# Mutations in a minibinder directed at an Enterococcus YopX domain protein

A glutamate on a strand near the C-terminus marks the binding site on this target, a YopX protein domain-containing protein from Enterococcus. Its negative charge lies close to a run of hydrophobic side chains. All structures and outcomes described here were computational predictions, untested by experiment.

Target sequence: MEKWIDRFSGLIPHCGHDYLVSIKSGDMDGLILELEYRKDEKEKVVIDFSSTKVMRVADEGMYLTGIFKDEEIGKYKEDEFTSVIYEIEDGEFGNLIKDTSSGLYDYFNMKHYIIITLNFVIEVINGSDPEITILNKQ

Starting binder, a 63-residue minibinder: NSTIEDREDRRGDPVRVLIERLSPDLWRVIFDFEDGSSLIVIVLTADPDYVERTIERHLARRR

In the starting model, binder strand 4 paired with the target strand that carries this glutamate, E131. Binder I40 and I42 formed backbone hydrogen bonds with target I134 and I132, respectively, while R57 and H58 reached E131 from the binder's helix. Target loop residues R7, F8, L11 and D129 lay at one end of the site, and K137 and Q138 at the other. Each trial was made on the best design so far and compared with it.

## 1. R28F and V41I

Binder R28, on strand 3, grazed target L11, and V41, on strand 4, packed against target E131. Our calculations indicated that R28F and V41I together strongly disfavored complex formation. F28 packed against L11, and I41 rested on target T133 instead of E131. Both side chains found partners, so the contacts offered no clear explanation, and neither mutation could be singled out.

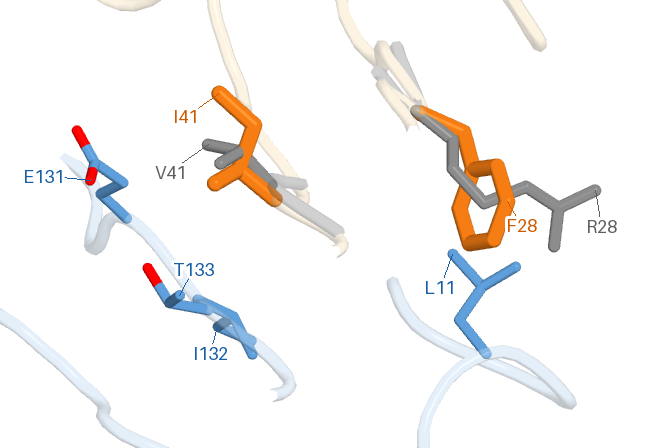
V41I and R28F with target L11, E131, I132 and T133, showing old side chains in gray, new ones in orange and target residues in blue. Here and below, any dashes link polar atoms that lie close in one sampled model; the text counts only contacts that most of the models share.

## 2. L44Y

Binder L44, on strand 4, packed against target R7, F8 and D129. The binder with L44Y was predicted to be a much weaker hit than the starting design. Y44 hydrogen-bonded to R7 and packed against R7 and D129, but no longer against F8. Accommodating the hydroxyl may have drawn the ring away from its hydrophobic partner.

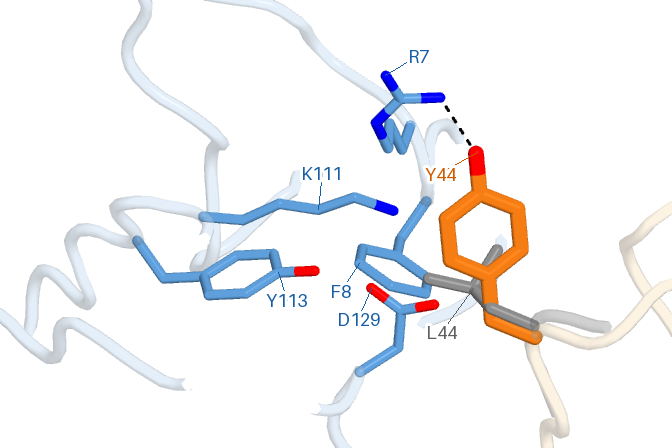
L44Y with target R7, F8, K111, Y113 and D129.

## 3. L44F

The same leucine, lying against target R7, F8 and D129, was changed to phenylalanine. As modelled, L44F was a gain for binding, and it was carried forward. F44 packed against F8 and D129. Elsewhere, binder S37 gained contact with target K137, while binder L22 and I42 lost their packing on L11 and F8, respectively. The contrast with tyrosine suggested that this spot suited an aromatic ring, provided it had no polar tip.

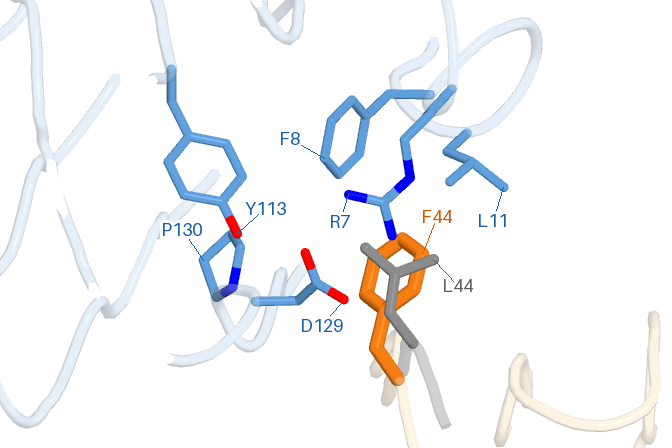
L44F with target R7, F8, L11, Y113, D129 and P130.

## 4. I42M

Binder I42 packed against target L11 and I132 and shared backbone hydrogen bonding with I132. Following I42M, the binder was predicted to bind far more weakly. The variant could not be placed on the target with confidence. Methionine is flexible and lacks the β-branch that predisposes isoleucine to a strand, so it may have weakened both packing and strand pairing.

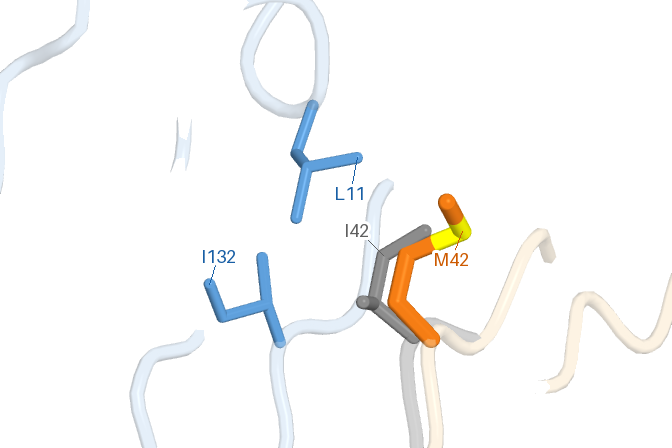
I42M with target L11 and I132.

## 5. F44D

Binder F44 lay against target F8 and D129. With F44D introduced, the computed affinity fell sharply. No reliable bound arrangement emerged. Aspartate removed the hydrophobic surface offered to F8 and would have put a negative charge near D129, either of which could account for the loss.

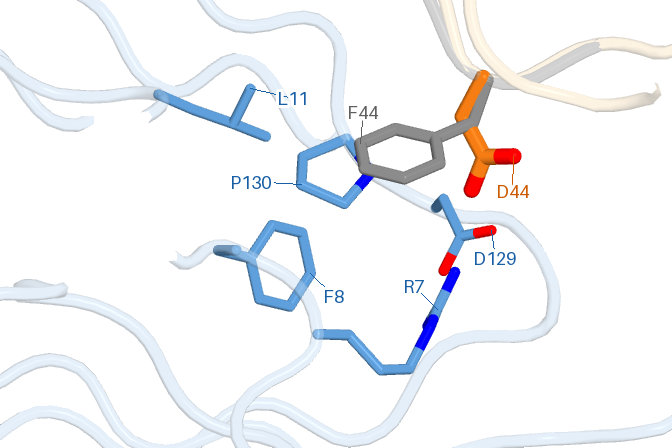
F44D, laid onto the earlier design's pose, with target R7, F8, L11, D129 and P130.

## 6. G36T

Binder G36, at the start of strand 4, made only glancing contact with target Q138. The G36T variant showed greatly reduced predicted binding. T36 packed against Q138, an added contact that did not explain the result. Glycine tolerates backbone angles that threonine does not, and the turn into strand 4 may have needed them.

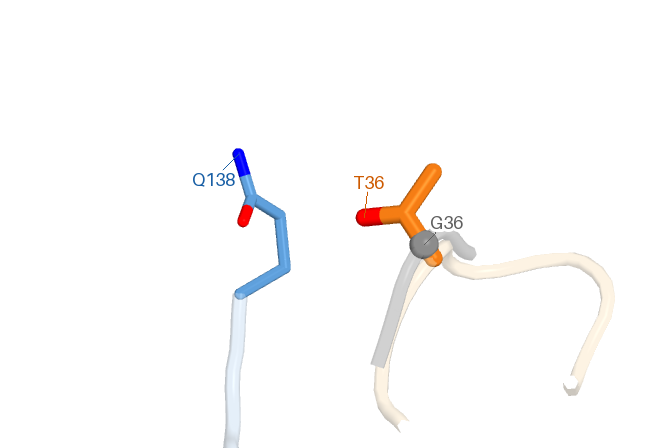
G36T with target Q138.

## 7. S37A and I42V

On strand 4, binder S37 packed against target K137, and I42 against L11 and I132. The calculations indicated that S37A with I42V strongly disfavored complex formation. A37 only brushed target N136, K137 and Q138, whereas V42 kept the packing partners and backbone bonding of isoleucine. Shrinking both side chains may have loosened the interface, but this trial could not apportion the effect.

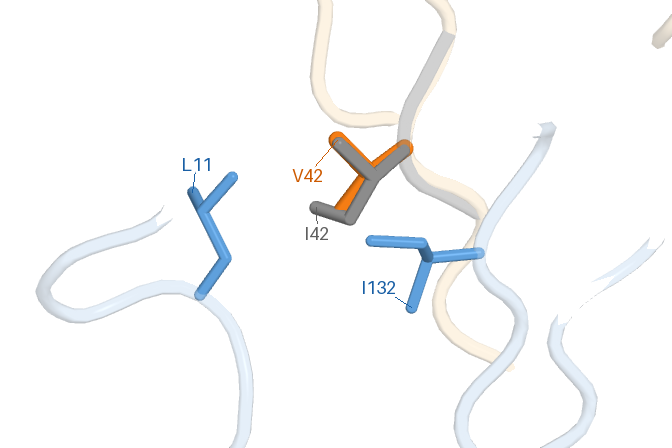
I42V with target L11 and I132.

## 8. I42V

Binder I42, in contact with target L11 and I132, was next changed to valine on its own. This binder was modelled as a weaker hit than the best design so far. V42 retained both partners and the backbone bonding to I132. Valine keeps the β-branch but is one carbon smaller, so it probably filled the space less well. The larger loss in trial 7 suggested that S37A had carried a cost there too.

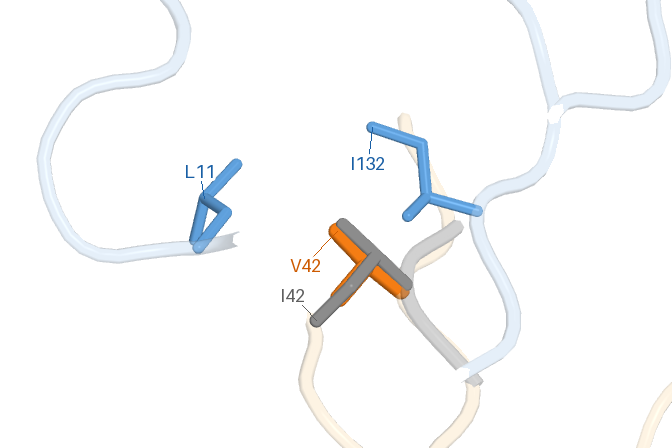
I42V with target L11 and I132.

## 9. G36Y and L39I

Binder G36 skimmed target Q138, and L39, on strand 4, packed against target L135. By prediction, G36Y with L39I was a loss for binding. Y36 packed against Q138 and formed a hydrogen bond with it involving the backbone, and I39 stayed on L135. As in trial 6, more contact with Q138 came without an overall benefit, although here either mutation could have been responsible.

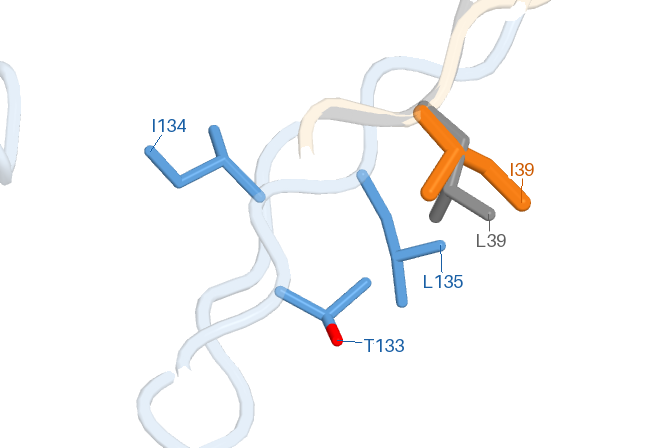
L39I with target T133, I134 and L135.

## 10. R57Y

Binder R57, on the helix, formed a salt bridge with target E131. Following R57Y, the binder was expected to bind more weakly. Y57 made no persistent contact with the target. The likely cause was the loss of a long, positively charged side chain able to reach the glutamate.

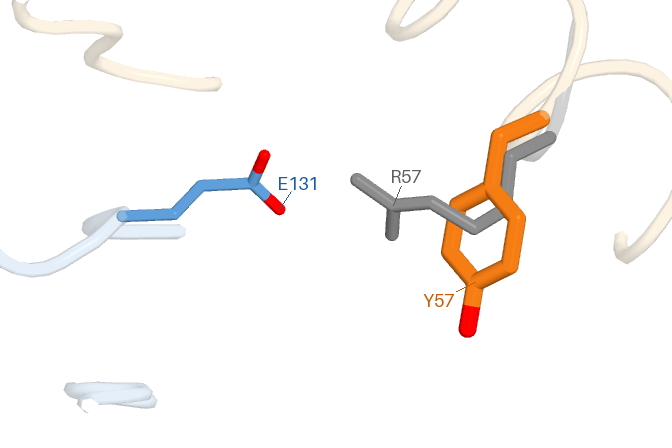
R57Y with target E131.

## 11. S38W

Binder S38, on strand 4, was hydrogen-bonded to target N136, backbone to backbone. With S38W introduced, the predicted affinity fell. W38 kept that bonding and added packing against target I134, L135 and N136. The extra contact did not help, perhaps because so large a ring disturbed the fit between the paired strands.

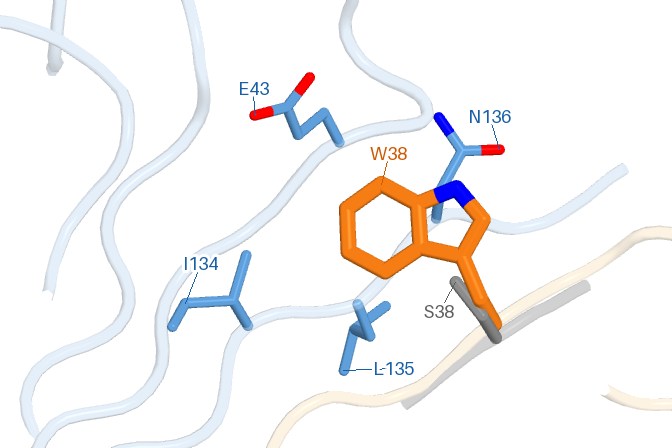
S38W with target E43, I134, L135 and N136.

## 12. S38V

The same serine, paired with target N136 through its backbone, was changed to valine. The S38V variant showed improved binding in the model and became the best design so far. V38 kept the backbone bonding and added no packing of its own. Neighboring S37 gave up its packing on target K137 and hydrogen-bonded to the backbone of Q138. Compact, β-branched valine favors strand geometry and may have steadied this end of the pairing without the bulk of tryptophan.

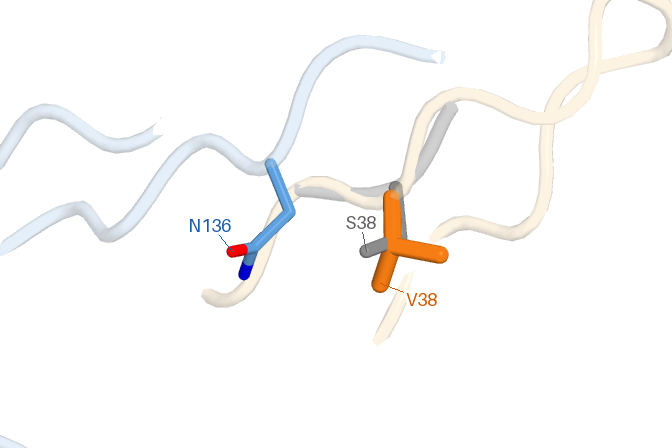
S38V with target N136.

## 13. D35S and I42V

Binder D35, in the loop before strand 4, lightly touched target Q138, while I42 packed against L11 and I132. Our calculations indicated that D35S with I42V strongly disfavored complex formation. Both new residues kept the same contacts, and binder S37 regained packing on target K137, so the contacts did not explain the drop. I42V alone had cost less in an earlier design, hinting that D35S contributed, possibly by altering the loop.

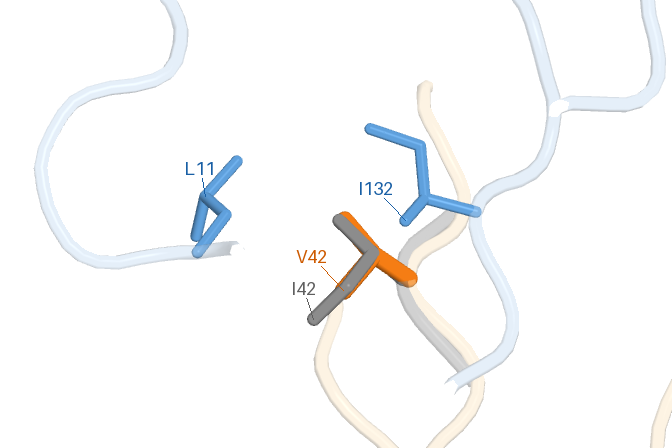
I42V with target L11 and I132.

## 14. I42V and F44L

Binder I42 rested on target L11 and I132, and F44 on F8 and D129. The binder with I42V and F44L was predicted to be a much weaker hit. L44 kept the same partners, but V42 packed against F8 and L11, retaining only its backbone bonding to I132. Binder L22 and R28 gained packing on L11, and L26 on F8, while V41 lost target T133. This rearrangement apparently failed to compensate for the smaller side chains, in line with trials 3 and 8.

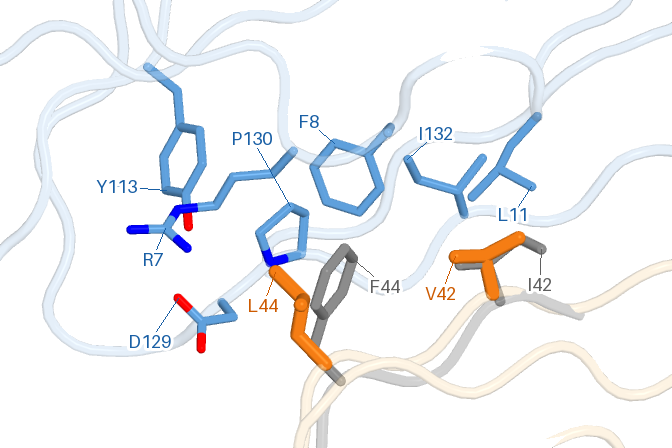
I42V and F44L with target R7, F8, L11, Y113, D129, P130 and I132.

## 15. L26I and L39Y

Binder L26, on strand 3, had no lasting target contact in the best design so far, and L39 packed against target L135. In the model, L26I with L39Y was a large loss for binding. The complex had no dependable predicted structure. Tyrosine may have been too bulky beside L135, but an effect of L26I on the binder's own sheet could not be excluded.

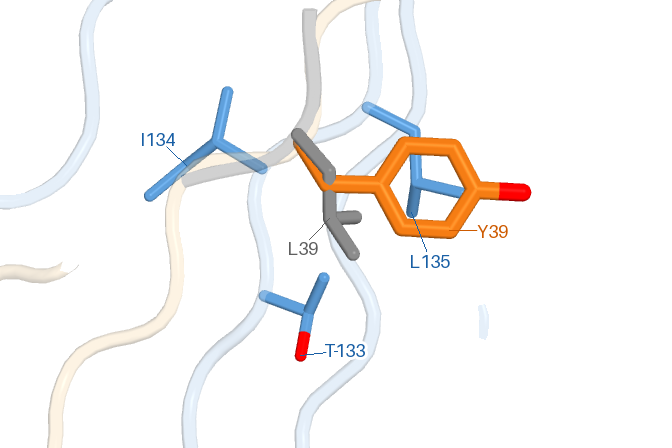
L39Y with target T133, I134 and L135.

## 16. L22R

Binder L22, on strand 2, made only marginal contact with target L11. Following L22R, the binder was predicted to bind more weakly. R22 touched L11 just as lightly, leaving no evident cause in the contacts. A charged side chain may have been poorly suited to the edge of this hydrophobic patch.

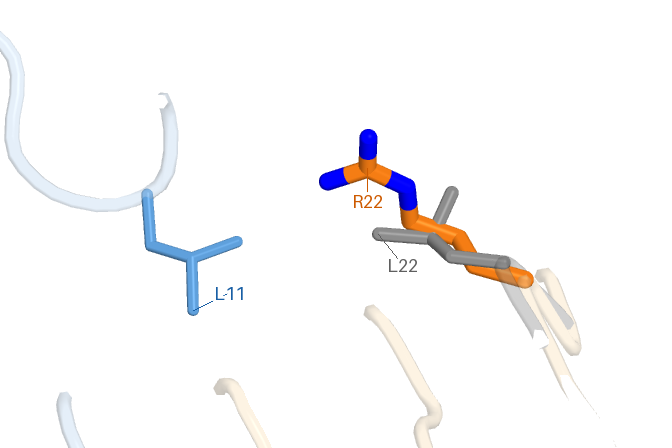
L22R with target L11.

## 17. L39I

Binder L39, which packed against target L135, was changed to isoleucine alone. With L39I introduced, the computed affinity fell. I39 still met L135, but binder V41 lost its packing on target T133. Because the two side chains are isomers, shape was the likely cause, with the branch nearer the backbone perhaps shifting the local fit. This mutation might also have accounted for the loss in trial 9.

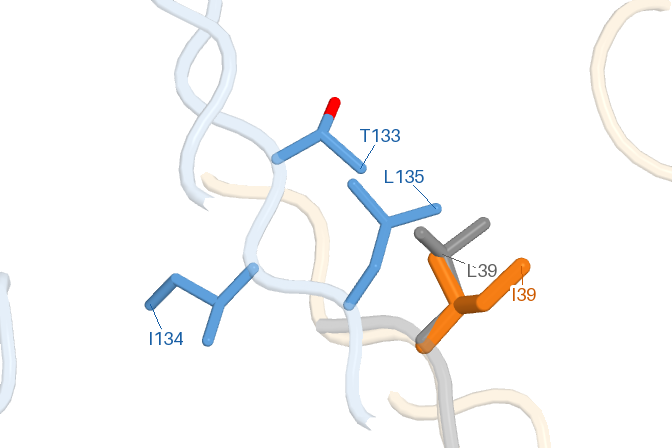
L39I with target T133, I134 and L135.

## 18. S23E and R62Y

Neither binder S23, on strand 2, nor R62, in the C-terminal tail, made sustained contact with the target. The variant with S23E and R62Y showed improved predicted binding, and both mutations were kept. E23 remained out of steady contact, Y62 grazed target L135 and K137, and binder S37 regained packing on K137. Removing a positive charge near that lysine may have helped, but the contacts changed little and neither mutation was tested alone.

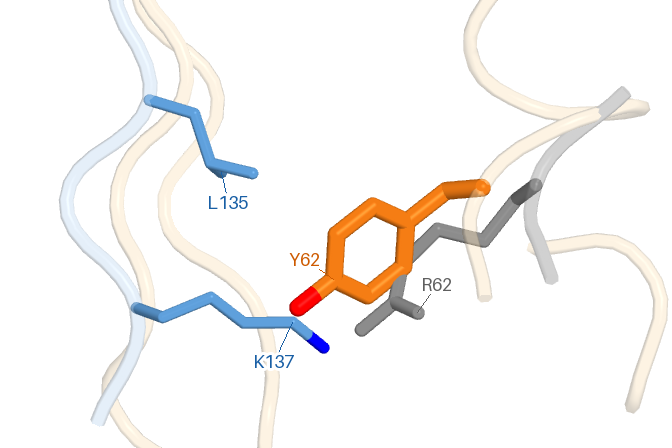
R62Y with target L135 and K137.

## The best design and the target's preferences

The best design overall carried S23E, S38V, L44F and R62Y. It was predicted to bind far better than the starting design, and its interface was modelled with confidence.

Final binder sequence: NSTIEDREDRRGDPVRVLIERLEPDLWRVIFDFEDGSVLIVIVFTADPDYVERTIERHLARYR

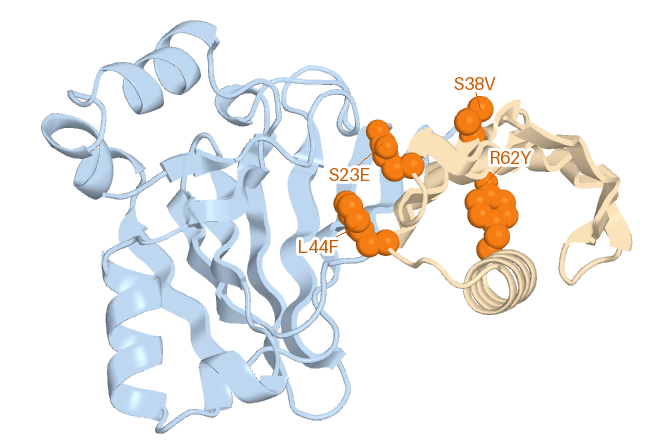
The final complex, with the target in pale blue, the binder in pale orange and side chains that differ from the start as orange spheres.

The predictions favored a binder strand paired with the target's C-terminal strand, with backbone hydrogen bonds from binder V38, I40 and I42 to target N136, I134 and I132, respectively. Along this strand, they preferred compact valine at position 38, leucine at 39 against target L135, isoleucine at 42 against L11 and I132, and phenylalanine at 44 against F8 and D129. Arginine at 57 supplied a salt bridge to target E131. Binder H58 also hydrogen-bonded to E131 and V41 packed against E131 and T133, though neither was varied alone. Near target K137 and Q138, the results supported keeping binder G36 and, less directly, D35 and S37.

The calculations argued against tyrosine or aspartate at binder position 44, methionine or valine at 42, isoleucine at 39, tryptophan at 38, threonine at 36, arginine at 22 and loss of the charge at 57. Added contacts often came with weaker predicted binding, so the models appeared to favor well-fitted side chains on a regular strand over sheer bulk.